# Nanobody variants against an RNA-binding S4 domain protein

The target is an RNA-binding S4 domain-containing protein from a candidate division Zixibacteria bacterium.

Target sequence: MRLDDFLSTVGLIKRRTVAKEMALGGLIKINNNRAKPAHDVKVGDIISISGSHPVTVEITAVPTGNVSKEARSSYFKIV

Starting nanobody, numbered sequentially along the chain: QLQLVESGGGLVQPGGSLRLSCEASGSISSIYDMAWYRQAPGKQRELVAWIYNNGGTYYADSVKGRFTISRDNAKNTVYLQMNSLRPEDTAIYYCAAARYIRAEWDLHWGKGTPVTVSS

A model of the two together, with the target as the first chain:
């Protein structure tokens, strides 16, 4: 699953297009490296989102389809 | 509703300078960060500069040392000082406001202001 898809699917960023723009701008890192929006994510990856509300998460599962609002937090943990 | 209005674009010769302004109005209480993006003909929109609520900044490599982003939180306005302009800086420049609501990031865009760098 692409990084931009993951971020929007699990509700960390509202829309996939916004996630793409933030990643292209260098505001999103995977394992402390700048990440491309097309980067395939895996369990154990550490994603950091920069901004005035910085968020760092570890991926605990990768979705295979749409995710309900109630299930979103089951795919990552705040670190 | 949140509105973003850019101004200050125009025609300038290579090596010249422009100062862009963007004023936010309407539903502004949820704005955390502001940014400038640009889109040249036939290219994807790209981040130019990002300014955090606390005044920290981030720049694309292509503009570092030439462009300066700043903000006036009292006026809900962000600025882009563009120096040493080159023809490859020709683009429509978009103001963006970054919002963080219910643990979710989102961006809102202005209508854009055109900048042409040509002799």
């Amino acid at each position: 699953m692409r990084l931009d898809d993951f971020l929007s699917t699990v509700g960390l960023i509202k829309r996939r297009t916004v996630a793409k723009e933030m990643a292209l701008g260098g505001l999103i890192k995977i394992n402390n490296n700048r990440a491309k929006p097309a980067h395939d994510v895996k369990v154990g990856d550490i994603i950091s989102i920069s901004g005035s509300h910085p968020v760092t998460v570890e991926i605990t599962a990768v979705p295979t389809g749409n995710v309900s609002k109630e299930a979103r937090s089951s795919y990552f943990k705040i670190v | 509703q949140l509105q973003l209005v850019e101004s200050g674009g125009g025609l300038v010769q290579p090596g010249g300078s422009l100062r862009l302004s963007c004023e936010a109005s309407g539903s502004i209480s949820s704005i955390y960060d502001m940014a400038w993006y640009r889109q040249a003909p036939g290219k994807q929109r790209e981040l130019v500069a990002w300014i955090y609520n606390n005044g920290g900044t981030y720049y694309a490599d292509s503009v570092k040392g030439r462009f300066t982003i700043s903000r006036d939180n009292a006026k809900n306005t962000v600025y882009l000082q563009m120096n040493s302009l080159r023809p490859e800086d020709t683009a429509i420049y978009y103001c963006a406001a970054a919002r963080y609501i219910r643990a979710e990031w989102d961006l809102h865009w202005g209508k854009g202001t055109p900048v042409t760098v040509s002799s």

Every structure and binding outcome here is predicted by computation, and none is measured.

Round 1. We begin with Y100R in the binder's CDR3, where the tyrosine rests against target H53. The variant scores below the starting design, which remains our incumbent. The model cannot place it reliably on the target, so we have no new contacts to read. Plausibly, an aromatic ring suits the neighboring histidine better than a flexible, charged chain does.

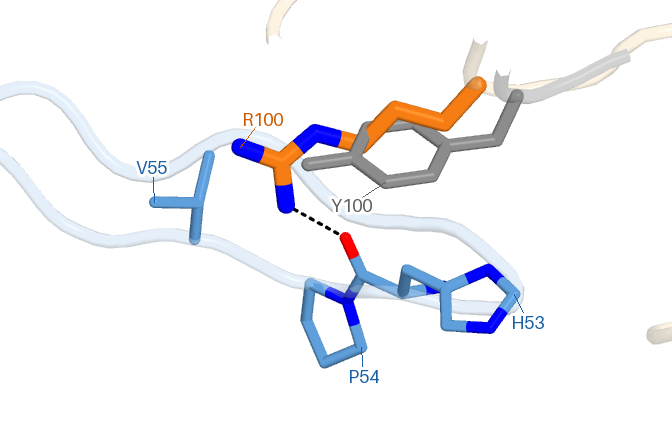
Y100R near target H53, P54 and V55, with the old side chain in gray, the new one in orange and target residues in blue. Each close-up shows one of several predicted models, with close polar atoms joined by dashes; a bond that most other predictions lack is treated as absent in the text.

Round 2. E104L replaces a CDR3 glutamate that touches target G11 and K14 and forms a salt bridge with target R72. Predicted affinity decreases, and the binding geometry becomes uncertain. Leucine offers hydrocarbon surface but no negative charge, which may be a poor trade beside a lysine and an arginine.

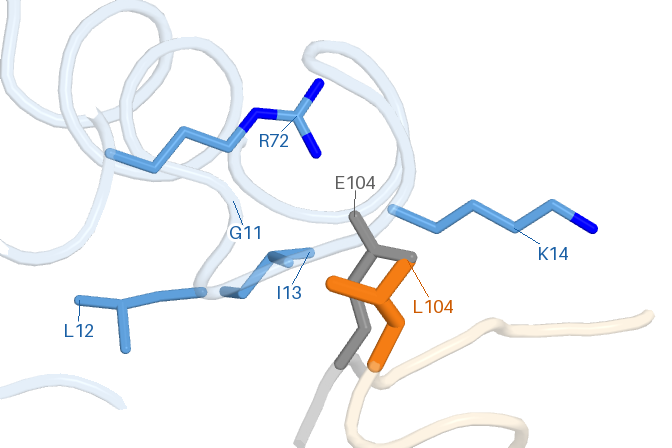
E104L with target G11, L12, I13, K14 and R72.

Round 3. Now to CDR1, and D33H. The aspartate hydrogen-bonds to both the backbone and the side chain of target S52. Computed binding goes down, with no dependable model of the complex. Histidine can form hydrogen bonds too, but its bulkier ring probably cannot reproduce the geometry of the small carboxylate.

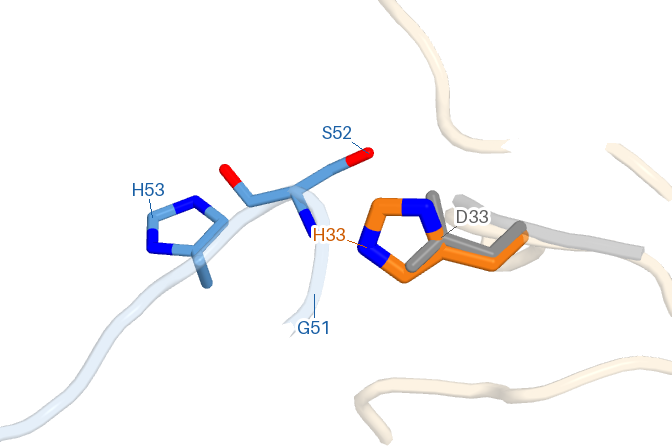
D33H, overlaid on the incumbent's pose, beside target G51, S52 and H53.

Round 4. Two CDR3 changes come together, W105Y and L107V. Binder W105 pairs its backbone with those of target L12 and K14, and lies against I13, M22, G51 and H53. Binder L107 touches target V18 and hydrogen-bonds through its backbone to R15. The pair underperforms in silico and yields no trustworthy pose. Both side chains shrink, so hydrophobic contact may be lost, but we cannot assign the effect to either one.

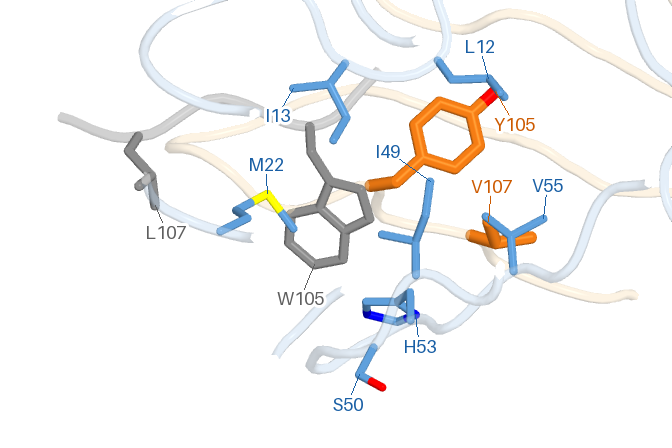
W105Y and L107V, with target residues including L12, I13, M22, I49 and H53.

Round 5. W50F alters a CDR2 tryptophan that leans on target L27. This change is predicted to weaken binding. The variant's placement is unclear, so the reason is an inference: phenylalanine stays aromatic but may be too small to cover the leucine as well.

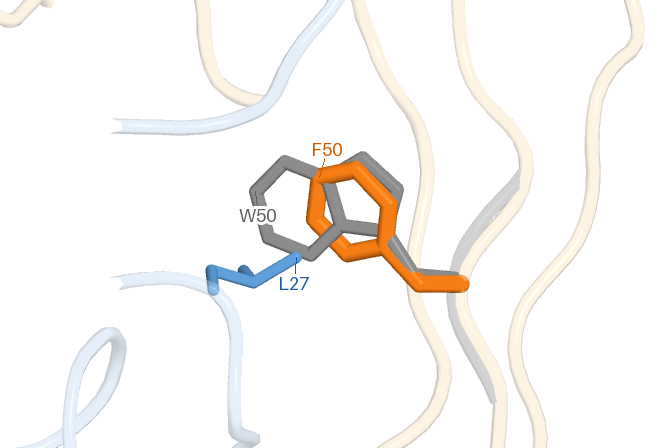
W50F, overlaid on the incumbent's pose, next to target L27.

Round 6. With L107Q we return to the binder leucine that touches target V18 and bonds through its backbone to R15. It scores below the incumbent, and no reliable arrangement emerges. Glutamine could in principle keep the backbone bond, so the likelier cost is putting a polar amide against a hydrophobic valine.

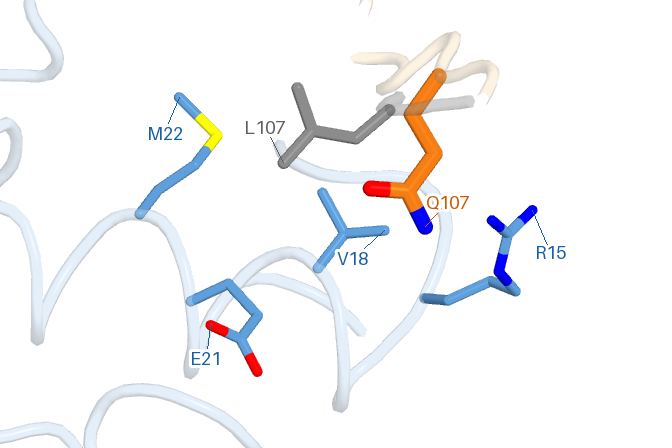
L107Q, overlaid on the incumbent's pose, with target R15, V18, E21 and M22.

Round 7. E104G removes the binder side chain that meets target G11 and K14 and pairs with R72. Predicted affinity decreases, and the model does not settle on a complex. Glycine gives up both charge and contact surface, and it may also loosen CDR3 right beside the backbone pairing made by binder W105.

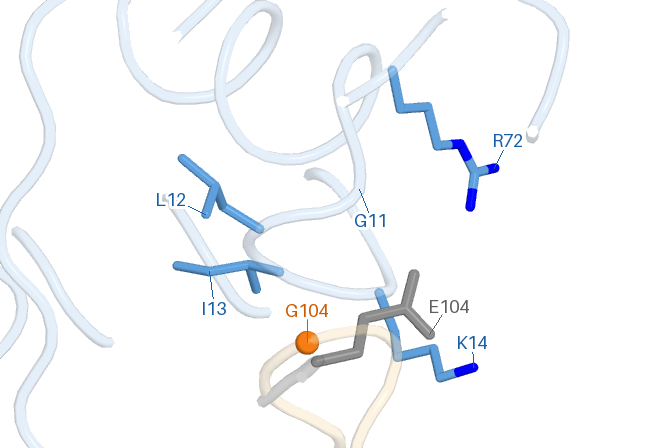
E104G beside target G11 through K14 and R72.

Round 8. Here W50F is combined with E104K, changing the binder's tryptophan on target L27 and its glutamate by target G11, K14 and R72. Computed binding goes down, so the starting design is still the incumbent. There is no dependable pose to inspect. Lysine could be repelled by its basic neighbors, but W50F already underperforms alone, and we cannot tell what the charge reversal adds.

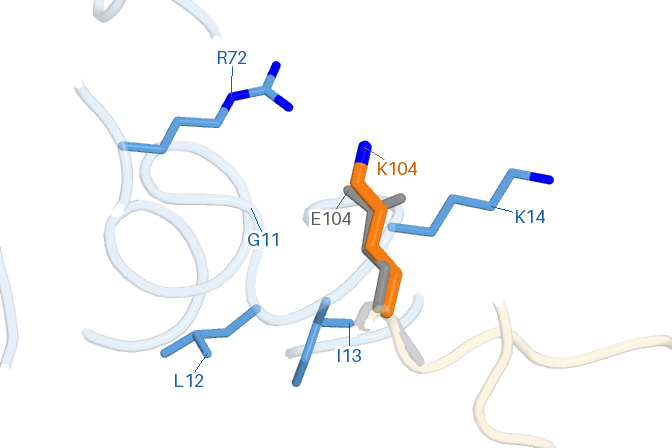
E104K with target G11, L12, I13, K14 and R72.

Round 9. This round pairs Y32R in CDR1 with Y58D in CDR2. Binder Y32 lies against target S52 and H53, and binder Y58 against target G25. The variant scores far above the incumbent, and both changes are carried forward. R32 only grazes target S52, D58 makes no lasting contact, and binder L107 now also reaches target M22. Removing the rings may let the nanobody seat differently, but the contacts do little to explain so large a gain, and neither change can claim it alone.

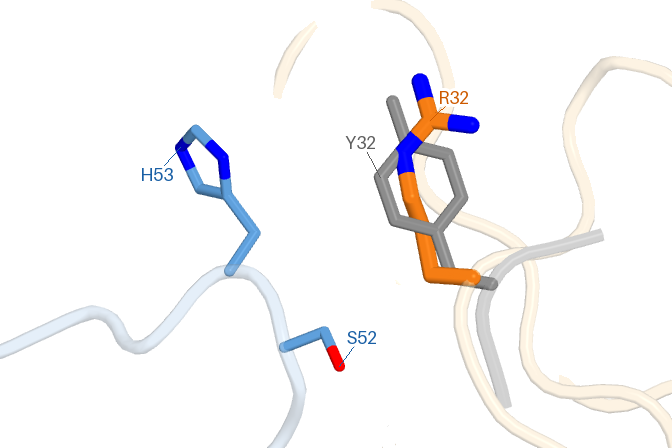
Y32R beside target S52 and H53.

Round 10. Next is W105Y by itself. In the new incumbent, the tryptophan contacts target M22, I49, G51 and H53, and hydrogen-bonds with the backbones of L12, K14 and H53. Predicted affinity decreases sharply. Tyrosine keeps those hydrogen bonds but loses G51. Elsewhere, binder E104 loses its salt bridge to target R72 while gaining I13, and binder R32 picks up contact and a hydrogen bond with target H53. The smaller ring probably fills this site less completely, and the added contacts do not appear to compensate.

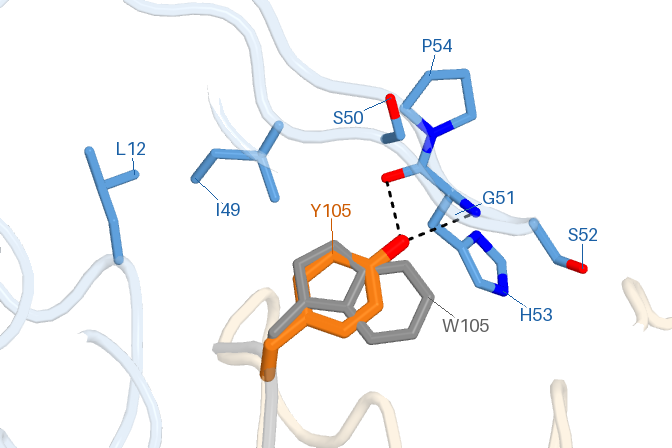
W105Y among target L12 and I49 through P54.

Round 11. G56R puts an arginine in CDR2, in place of a glycine with no stable contact to the target. The variant outperforms the incumbent in silico and takes its place. The arginine makes no stable contact either, so the interface offers no direct explanation. An effect on loop shape or overall charge is possible.

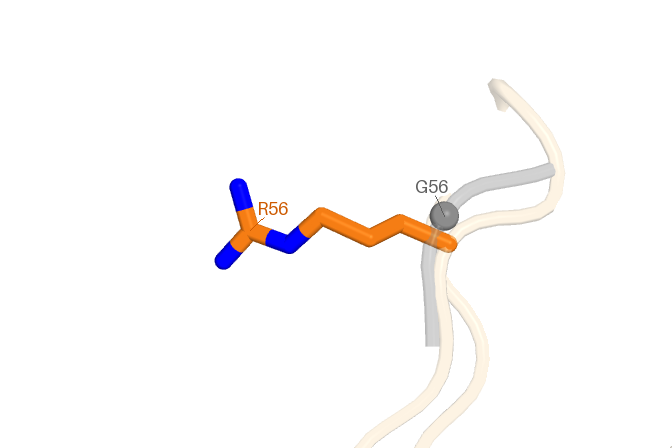
G56R, with no target residue close enough to be drawn.

Round 12. R32D reverses the charge of the CDR1 residue that just brushes target S52. Computed binding goes up, and D32 joins R56 and D58 in the incumbent. The aspartate sits against target H53 and hydrogen-bonds to it, while binder E104 gains contact with target I13. A short hydrogen-bond acceptor seems a better partner for this histidine than a long, positive side chain.

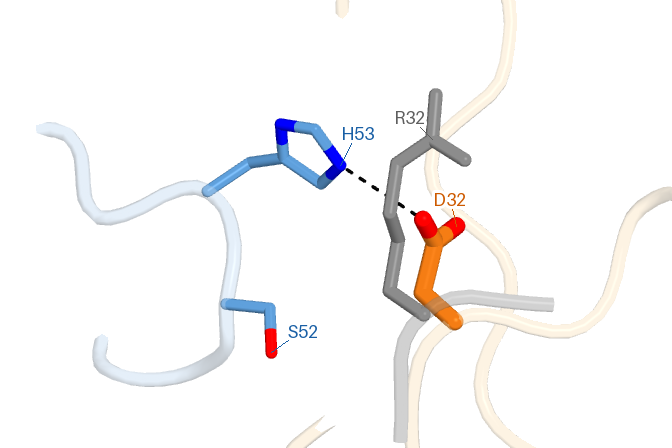
R32D beside target S52 and H53.

Round 13. E104K and W105N change adjacent CDR3 residues. The glutamate now touches target G11, I13 and K14. The tryptophan still bonds to the target backbone and lies among M22, I49, G51 and H53. The pair is predicted to weaken binding greatly, and the complex can no longer be modelled with confidence. Positive charge near target K14 and loss of the large ring could each contribute, though this round cannot separate them.

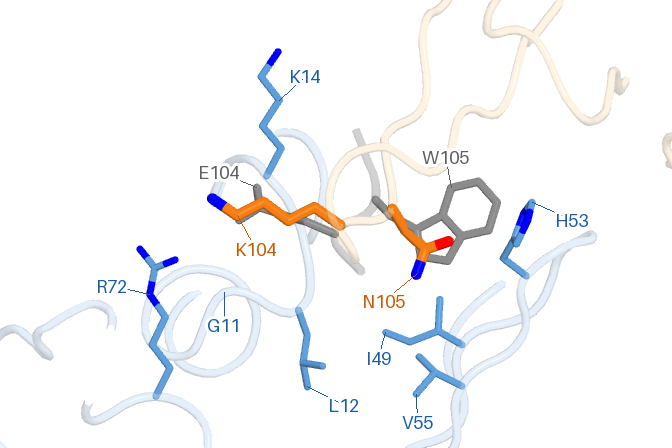
E104K and W105N, with target residues including G11, K14, I49, H53 and R72.

Round 14. W105V puts a small, branched hydrophobe in place of the binder tryptophan that spans target M22, I49, G51 and H53. It scores far below the incumbent. Valine keeps the backbone pairing with target L12 and K14 and touches I13 and M22, but no longer reaches I49, G51 or H53. Binder L107 also loses target M22, and binder Y37 its hydrogen bond to the backbone of target E21, although binder Y100 gains one to the backbone of target S52. Hydrophobicity alone is apparently insufficient without the tryptophan's reach.

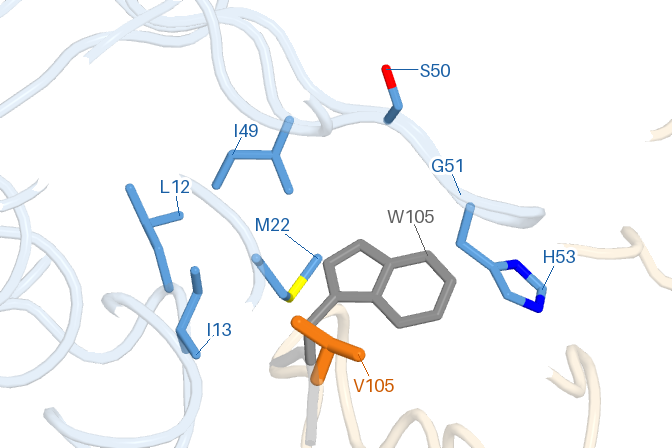
W105V among target L12, I13, M22, I49, S50, G51 and H53.

Round 15. In CDR2, Y52H changes the tyrosine lying over target G51. Computed binding goes down steeply. Histidine still touches G51, but binder N53 loses its close packing with target S52, and binder W105 its hydrogen bond to the backbone of target H53. Glycine leaves the backbone exposed for a flat ring to cover, and the smaller, more polar histidine may support that arrangement less well.

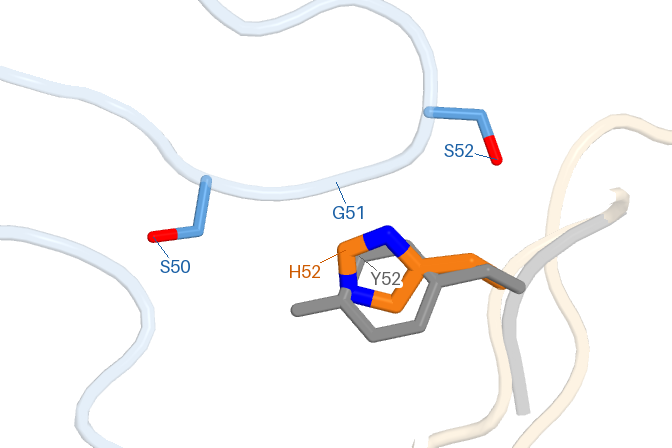
Y52H with target S50, G51 and S52.

Round 16. Y52K tries lysine in place of that same tyrosine over target G51. The variant underperforms in silico. Lysine also keeps the G51 contact, so the contacts alone do not account for the drop. Taken with the histidine result, it suggests that the broad face of tyrosine matters more than simply reaching the glycine.

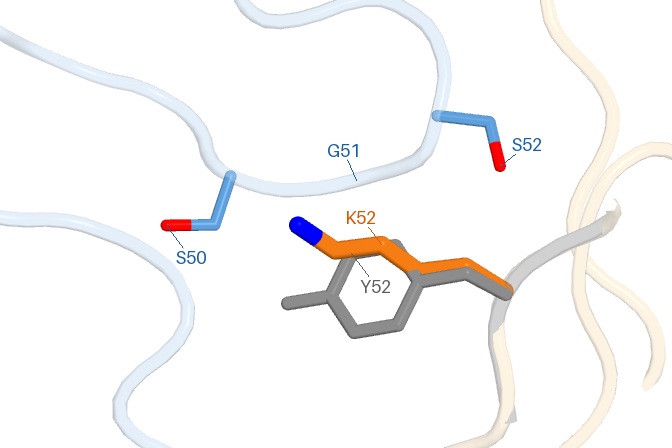
Y52K with target S50, G51 and S52.

Round 17. We revisit E104L, now in an incumbent whose glutamate contacts target G11, I13 and K14. Predicted affinity decreases by a wide margin. Leucine keeps those neighbors and even adds target L12, so extra contact does not guarantee a better design. The glutamate has no steady salt bridge to target R72 in this incumbent, but its charge probably still complements the basic surroundings.

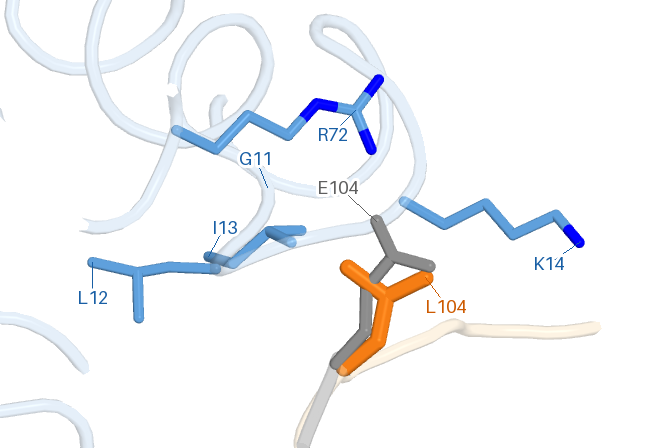
E104L beside target G11 through K14 and R72.

The best design overall is the incumbent from round 12. It differs from the start by Y32D, G56R and Y58D, scores far above it, and has a confidently predicted interface.

Final sequence: QLQLVESGGGLVQPGGSLRLSCEASGSISSIDDMAWYRQAPGKQRELVAWIYNNGRTDYADSVKGRFTISRDNAKNTVYLQMNSLRPEDTAIYYCAAARYIRAEWDLHWGKGTPVTVSS

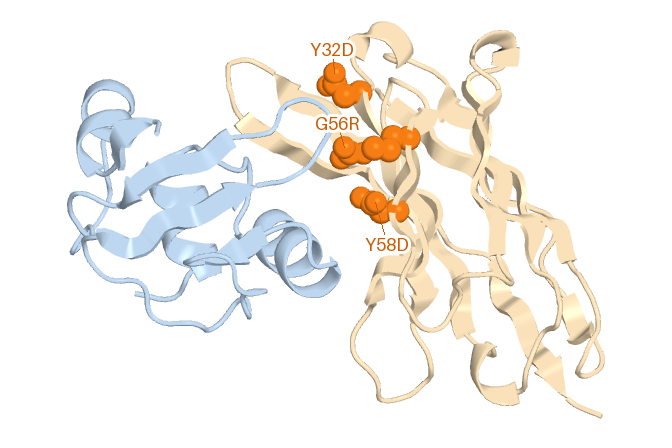
The whole final complex, with the target in pale blue, the binder in pale orange and the side chains that differ from the start as orange spheres.

So what does this target want from a binder? The predictions favor a CDR3 that pairs its backbone with target L12 and K14 and sets a tryptophan at 105 among target M22, I49, G51 and H53. Around it, they favor glutamate at 104 beside target K14, leucine at 107 against V18 and M22, and tyrosine at 100 against H53. Binder D106 forms a salt bridge with target R15, and framework residues Y37, R45, L47 and W109 meet the target helix at E21 and G25, though no round tests these positions.

In the other loops, the predictions favor aspartates at binder 32 and 33 for hydrogen bonds to target H53 and S52, with the untested binder N53 also bonding to S52. They prefer large aromatics in CDR2, with tryptophan at 50 on target L27 and tyrosine at 52 over G51. Arginine at binder 56 is favored for reasons the contacts do not reveal, and aspartate at 58 is supported only as part of a pair. They argue against shrinking the aromatics at 50, 52 and 105, removing the acids at 33 and 104, putting arginine at 100, or making 107 polar.